# Reading a nanobody interface with UPF0225 protein KUTG_07430

The target, bacterial UPF0225 protein KUTG_07430: MPEAGPTSTATMWPMTCPCGLGGRYEDCCGRFHQGGNAPTAELLMRSRYAAFAVGDRAYLLRTWHSTTKPRRLTLDDTEWTGLSIVDRDKGGLFDKEGVVEFDAHYTGGSLHERSRFVRENGKWVYLDAV

The starting binder, a nanobody: EVQLVESGGGLVQAGGSLRLSCAASGFTGRIPPYDWYRQAPGKQRVVVASIAGAMFKDYSNSVKGRFTISRDNAKNTVYLQMNSLKPEDTAVYYCAAYGRGGVDDDLLDYWGQGTQVTVSS

Structure prediction before any mutation:
């Protein structure tokens, strides 16, 4: 399937979603990037990883807690190559907070984070790394 | 009250290394984004590195590949590892953070006092 996101020449995002759940991007994290809200902390984490991979600054900023988001977000050209969820604590449909621990892989290395997520105005957002 | 305290500066020969530390206190329950800035003599203060969570790290072109920003959340400390230092890296280095502090919920810029790095040729 060809393409970049919707343009006059494109139909479908051509890649498997970077988040690792195995679906096409458009049917997976692309739904959240186009305006949907992730219903759990894990899905928010996966959708934010996918946003880093596809360069979606707007999604990253709107899913960042208002008190901890950076004033300047410039995405670099890091080639993200995979995401491994290591552990979870809370973050379900009825929780108000959650923790997701993960490894994010990139060309040349990997990184590890224990990320806290909370609801802000009813929606899951990234708070910080602990 | 929010305080940022830089340490680790000093005199080093070109090609050497230094590790700067920024110890943070007074942020209640949340971990803000951090920047390292530097101000060379007679120049404006400019950002050299930024961190927000483990996935967002950014560097100025002049230090990319030589400097690494990192954070130890247990110690509330941000680091700047500076390798392959050059005389043009000579500057006062400042840690800055953006977050709520004190009794107000407004976001504020917080700055450390700075630490001098001098790289001799």
């Amino acid at each position: 399937m060809p393409e970049a996101g919707p343009t006059s020449t494109a139909t479908m995002w051509p890649m498997t979603c970077p988040c690792g759940l195995g679906g096409r991007y458009e049917d997976c994290c692309g739904r959240f990037h186009q305006g949907g809200n992730a219903p759990t902390a894990e899905l928010l984490m996966r959708s934010r990883y996918a946003a880093f991979a596809v360069g979606d600054r707007a999604y990253l900023l709107r899913t960042w807690h208002s008190t901890t988001k950076p004033r300047r977000l410039t995405l670099d050209d890091t080639e993200w190559t995979g995401l491994s969820i290591v552990d979870r604590d809370k973050g379900g449909l009825f929780d108000k907070e959650g923790v997701v621990e993960f490894d994010a892989h990139y060309t040349g290395g990997s990184l590890h984070e224990r990320s806290r997520f909370v609801r802000e105005n009813g929606k899951w957002v990234y708070l910080d790394a602990v | 009250e929010v305080q940022l305290v830089e340490s680790g500066g000093g005199l080093v020969q070109a090609g050497g290394s230094l590790r700067l530390s920024c110890a943070a206190s007074g942020f209640t329950g949340r971990i803000p984004p951090y920047d390292w800035y530097r101000q060379a003599p007679g120049k404006q203060r400019v950002v050299v590195a930024s961190i927000a969570g483990a996935m967002f790290k950014d560097y100025s072109n002049s230090v990319k590949g030589r400097f690494t920003i990192s954070r130890d959340n247990a110690k509330n400390t941000v680091y700047l590892q500076m390798n392959s230092l050059k005389p043009e890296d000579t500057a006062v280095y400042y840690c800055a953070a953006y977050g709520r502090g004190g009794v107000d919920d407004d976001l504020l810029d917080y700055w450390g006092q700075g630490t001098q790095v001098t790289v001799s040729s």

Numbering runs sequentially along each chain, without an antibody scheme. The target's site includes a hydrophobic cluster around Y49, F52, W80, F102 and L111, a loop bearing T67, R71 and R72, and strand residues such as E113, R116 and D128. The binder's CDR2 meets the cluster, while CDR1 and CDR3 reach the loop.

Every structure and change in binding here is predicted rather than measured.

## 1. M55I

Problem: Binder M55, in CDR2, rests against target Y49, F52, W80, F102 and L111. Suppose we introduce M55I. What happens to binding?

Solution: Predicted binding falls sharply, so M55 stays. Isoleucine loses target Y49 while keeping the other partners. Its shorter, branched side chain probably cannot follow methionine's path into the cluster.

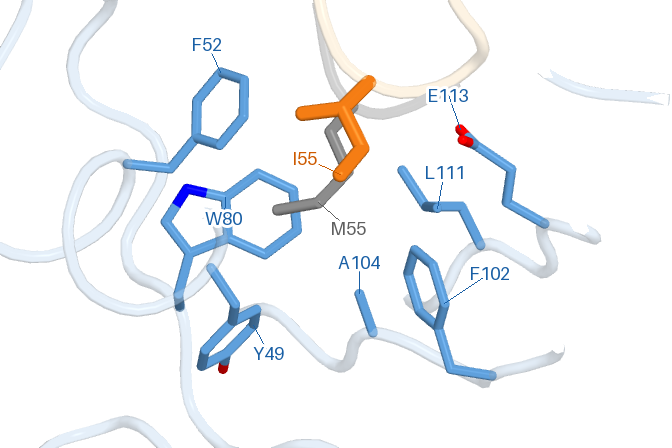
M55I near target Y49, F52 and W80, with the old side chain gray, the new one orange and target residues blue. Only one of the repeated predictions is pictured each time, with dashes for its possible hydrogen bonds; a bond that most other predictions lack is treated as absent in the text.

## 2. M55W

Problem: How would M55W, placing a bulky ring in that same cluster, change the interaction?

Solution: It is predicted to weaken it, and the mutant is set aside. Tryptophan keeps methionine's partners and adds target A104. Touching more need not mean fitting better, and the rigid ring may sit awkwardly.

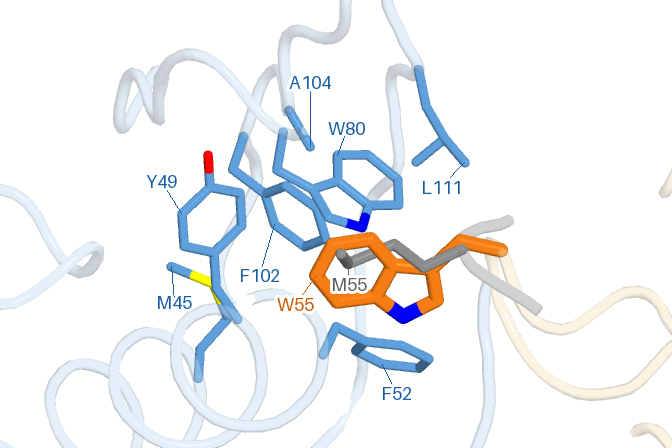
M55W among target Y49, W80, F102 and A104.

## 3. M55V

Problem: Does the smaller side chain of M55V improve complementarity with the cluster?

Solution: No, modelled binding worsens, and M55 remains. Valine reaches only target F52 and L111, and binder A54 loses its backbone hydrogen bond to target E113. Lost reach is a likely cause, though the contacts do not explain why valine fares better than isoleucine.

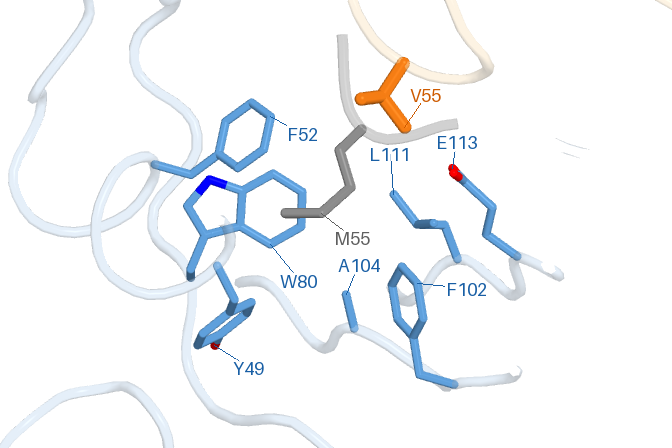
M55V beside target F52, L111 and E113.

## 4. P33R

Problem: Binder P33, in CDR1, lies against target T68, K69 and P70. What happens to binding with P33R?

Solution: Computed binding drops steeply, so proline stays. The mutant cannot be placed reliably on the target. Proline may brace CDR1, whereas arginine brings bulk and positive charge toward an already positive loop.

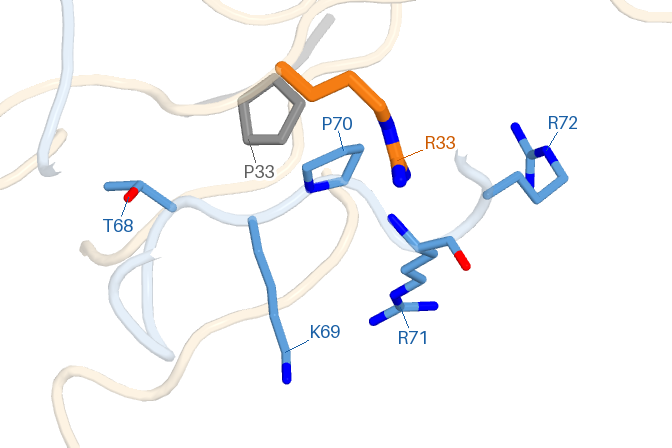
P33R laid onto the earlier design's pose, near target T68, K69 and P70.

## 5. D35W

Problem: Binder D35, in CDR1, forms a salt bridge with target R72. How would D35W change the interaction?

Solution: It is expected to weaken it greatly, and D35 is retained. No dependable binding arrangement emerges. Tryptophan cannot supply the negative charge, and its size may add to the damage.

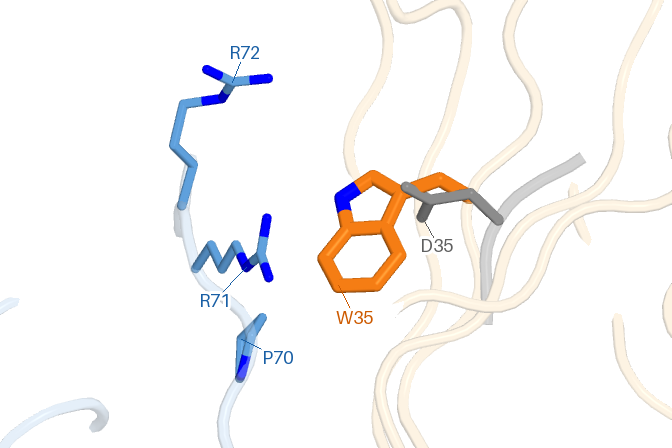
D35W near target P70, R71 and R72.

## 6. M55F

Problem: Binder M55 touches the aromatic target residues Y49, F52, W80 and F102. Does M55F improve complementarity there?

Solution: No, predicted binding is far worse, so methionine stays. The mutant's placement is uncertain. A ring among rings sounds attractive, but phenylalanine probably lacks the flexibility this space requires.

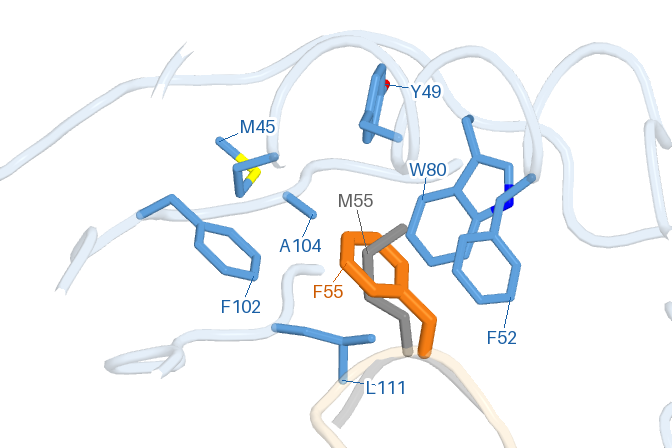
M55F with target Y49, F52, W80 and F102.

## 7. R30S

Problem: Binder R30, in CDR1, hydrogen-bonds to target T67 and lies against T67, T68 and L127. If we introduce R30S, what happens to binding?

Solution: Predicted binding increases, making this the best design so far. Serine keeps only the contact with target L127, and binder P33 loses touch with target K69. These losses do not explain the gain. Perhaps holding a long, charged arginine here costs more than its contacts repay.

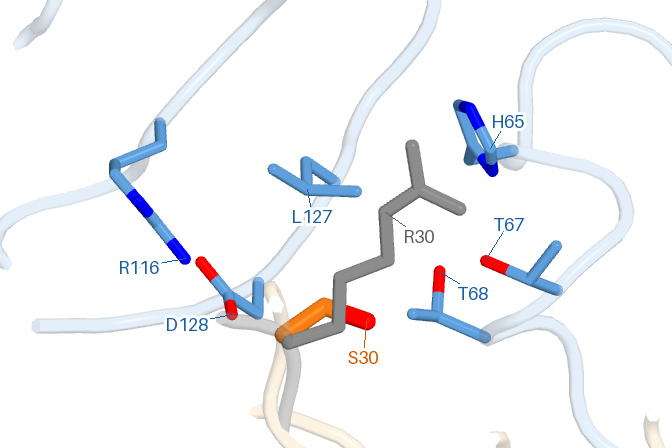
R30S beside target T67, T68 and L127.

## 8. M55F alongside S30

Problem: With S30 now in the binder, M55 still touches the same cluster residues. How would M55F change the interaction here?

Solution: It would again weaken predicted binding severely, and it is dropped. The mutant again has no trustworthy placement, suggesting that the CDR1 change does not relieve a poor fit in CDR2.

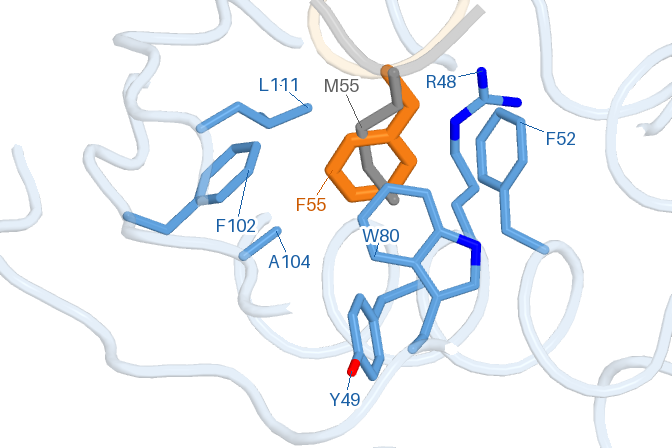
M55F near target Y49, F52 and L111.

## 9. D58S

Problem: Binder D58, in CDR2, touches target T74 in the best design so far. Does D58S improve complementarity?

Solution: Yes, modelled binding improves, and D58S joins R30S. Serine still touches target T74, while binder F56 gains a contact with target W64. A small, neutral side chain may be easier to shield from water than an aspartate with no salt bridge to the target.

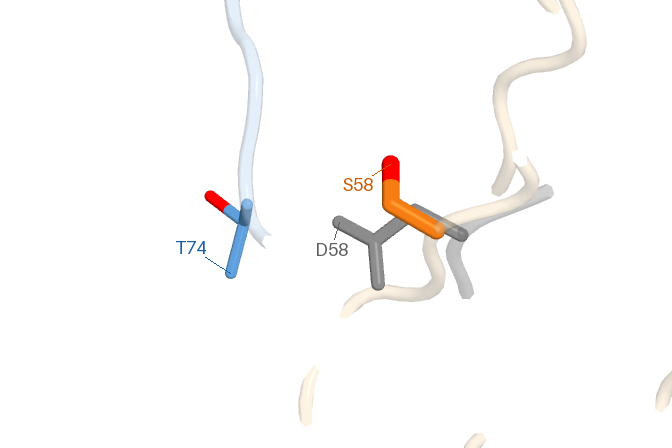
D58S next to target T74.

## 10. G102S

Problem: Binder G102, in CDR3, makes no lasting contact with the target. What happens to binding with G102S?

Solution: Computed binding increases, and the substitution is carried forward. Serine makes no lasting contact either. Elsewhere, binder N73 settles against target V130 and binder A52 leaves target P70. The contacts offer no clear explanation, though replacing flexible glycine may steady CDR3.

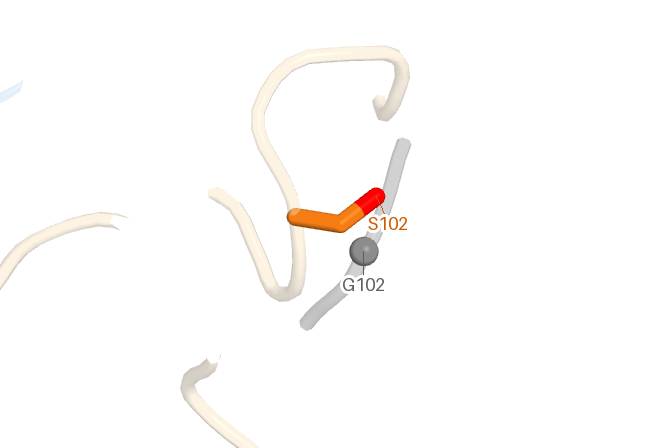
G102S, with no target residue close enough to draw.

## 11. D35L

Problem: Binder D35 still pairs with target R72. How would D35L, similar in size but uncharged, change the interaction?

Solution: It is predicted to weaken it greatly, so aspartate stays. Leucine finds no stable partner, the binder shifts, and binder G29 loses its backbone hydrogen bond to target R116. Together with D35W, this points to lost charge pairing as the shared problem.

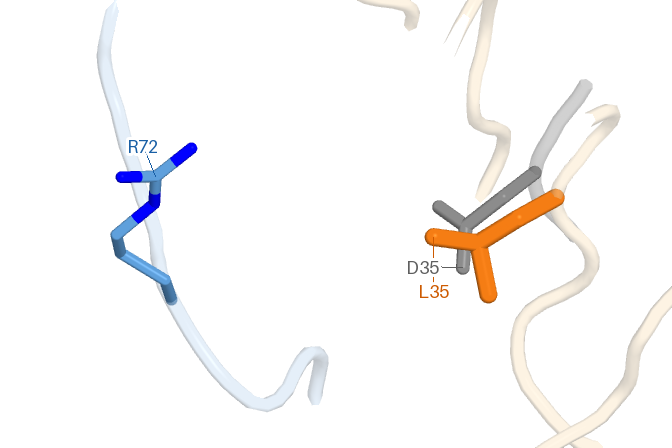
D35L near target R72.

## 12. Y98F

Problem: Binder Y98, in CDR3, leans on target R71. Does Y98F improve complementarity?

Solution: No, predicted binding is essentially unchanged, and tyrosine is kept. Phenylalanine also leans on target R71, suggesting that the ring makes the contact and the hydroxyl adds little.

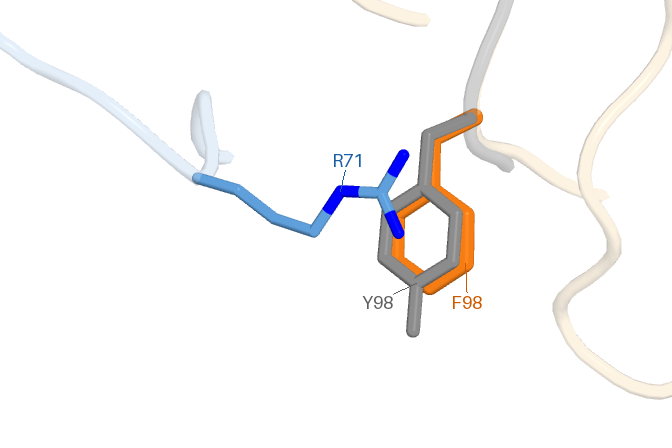
Y98F beside target R71.

## 13. M55A

Problem: Binder M55 now touches target A104 as well as its original partners. Suppose we introduce M55A. What happens to binding?

Solution: Modelled binding decreases sharply, and M55 stays. Alanine only grazes target F52, L111 and E113, and neighbouring contacts rearrange. A lone methyl group probably leaves much of methionine's space empty.

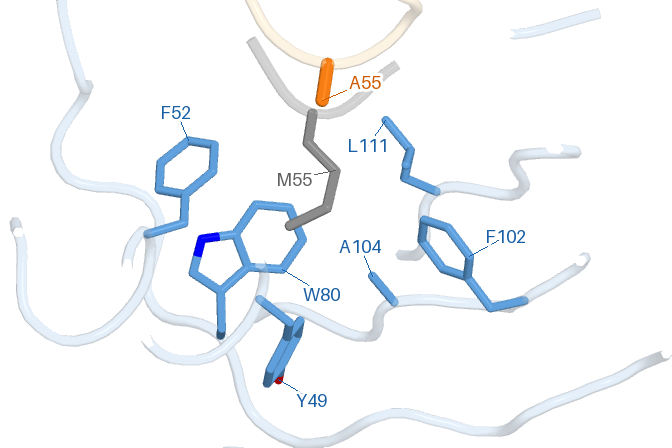
M55A with target F52, W80, A104 and L111.

## 14. A54Y

Problem: Binder A54, in CDR2, touches target L111 and E113, with a backbone hydrogen bond to the latter. How would A54Y change the interaction?

Solution: Little change in binding is predicted, so alanine remains. Tyrosine preserves those contacts and reaches target A129, while binder N73 loses its hydrogen bond to the backbone of target V130. There seems to be room for a ring, but gains and losses may cancel.

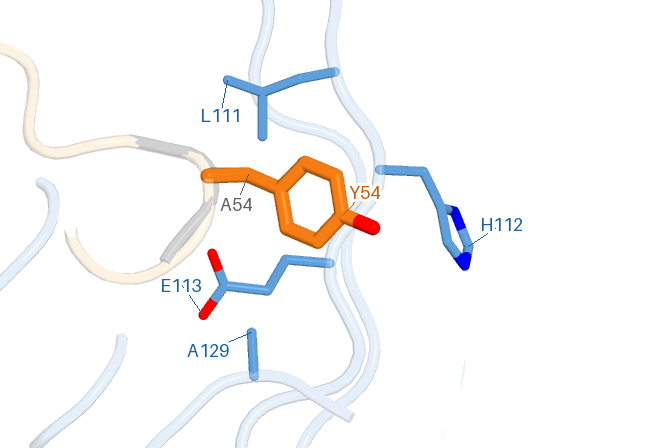
A54Y beside target L111, E113 and A129.

## 15. G29L

Problem: Binder G29, in CDR1, makes a backbone hydrogen bond to target R116. Does G29L improve complementarity?

Solution: No, computed binding stays about level, and glycine is retained. Leucine keeps the bond and adds no contact of its own. The interaction runs through the backbone, which probably explains the tolerance.

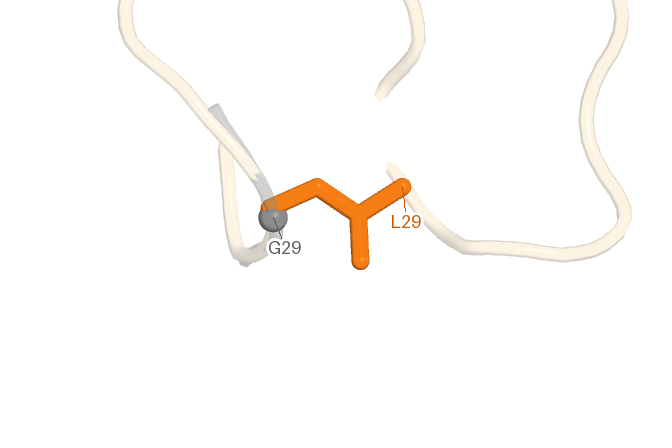
G29L, with no target residue near enough to be shown.

## What the target asks of a binder

The best design overall carries R30S/D58S/G102S. It is predicted to bind far better than the start, with a confidently modelled interface.

Its sequence: EVQLVESGGGLVQAGGSLRLSCAASGFTGSIPPYDWYRQAPGKQRVVVASIAGAMFKSYSNSVKGRFTISRDNAKNTVYLQMNSLKPEDTAVYYCAAYGRGSVDDDLLDYWGQGTQVTVSS

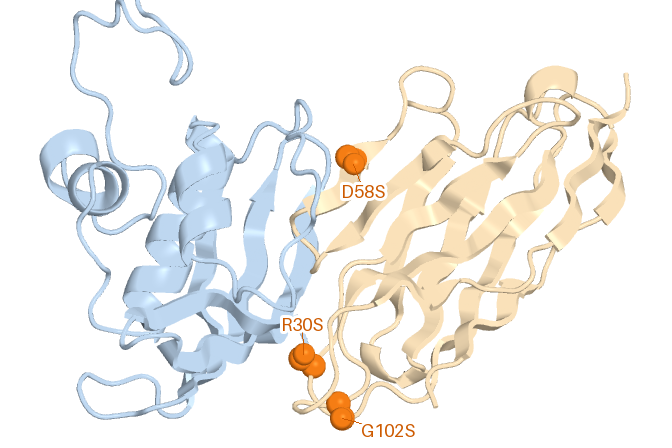
The whole final complex, with the target pale blue, the binder pale orange and the side chains of R30S/D58S/G102S as orange spheres.

The predictions favor a long, flexible, hydrophobic methionine at binder position 55, reaching into the target's aromatic cluster, and a negative aspartate at 35, paired with target R72. They also favor proline over arginine at 33, against the target's loop. These positions appear to carry the interface. Binder F56 and the salt bridge from binder D109 to target R71 may help, but no mutant tests them.

Around this core, the predictions prefer small, neutral serine at binder positions 30, 58 and 102. They tolerate phenylalanine at 98, tyrosine at 54 and leucine at 29 without rewarding them. Above all, they argue against shorter, branched or aromatic side chains at 55, and against trading the charge at 35 for a hydrophobic group.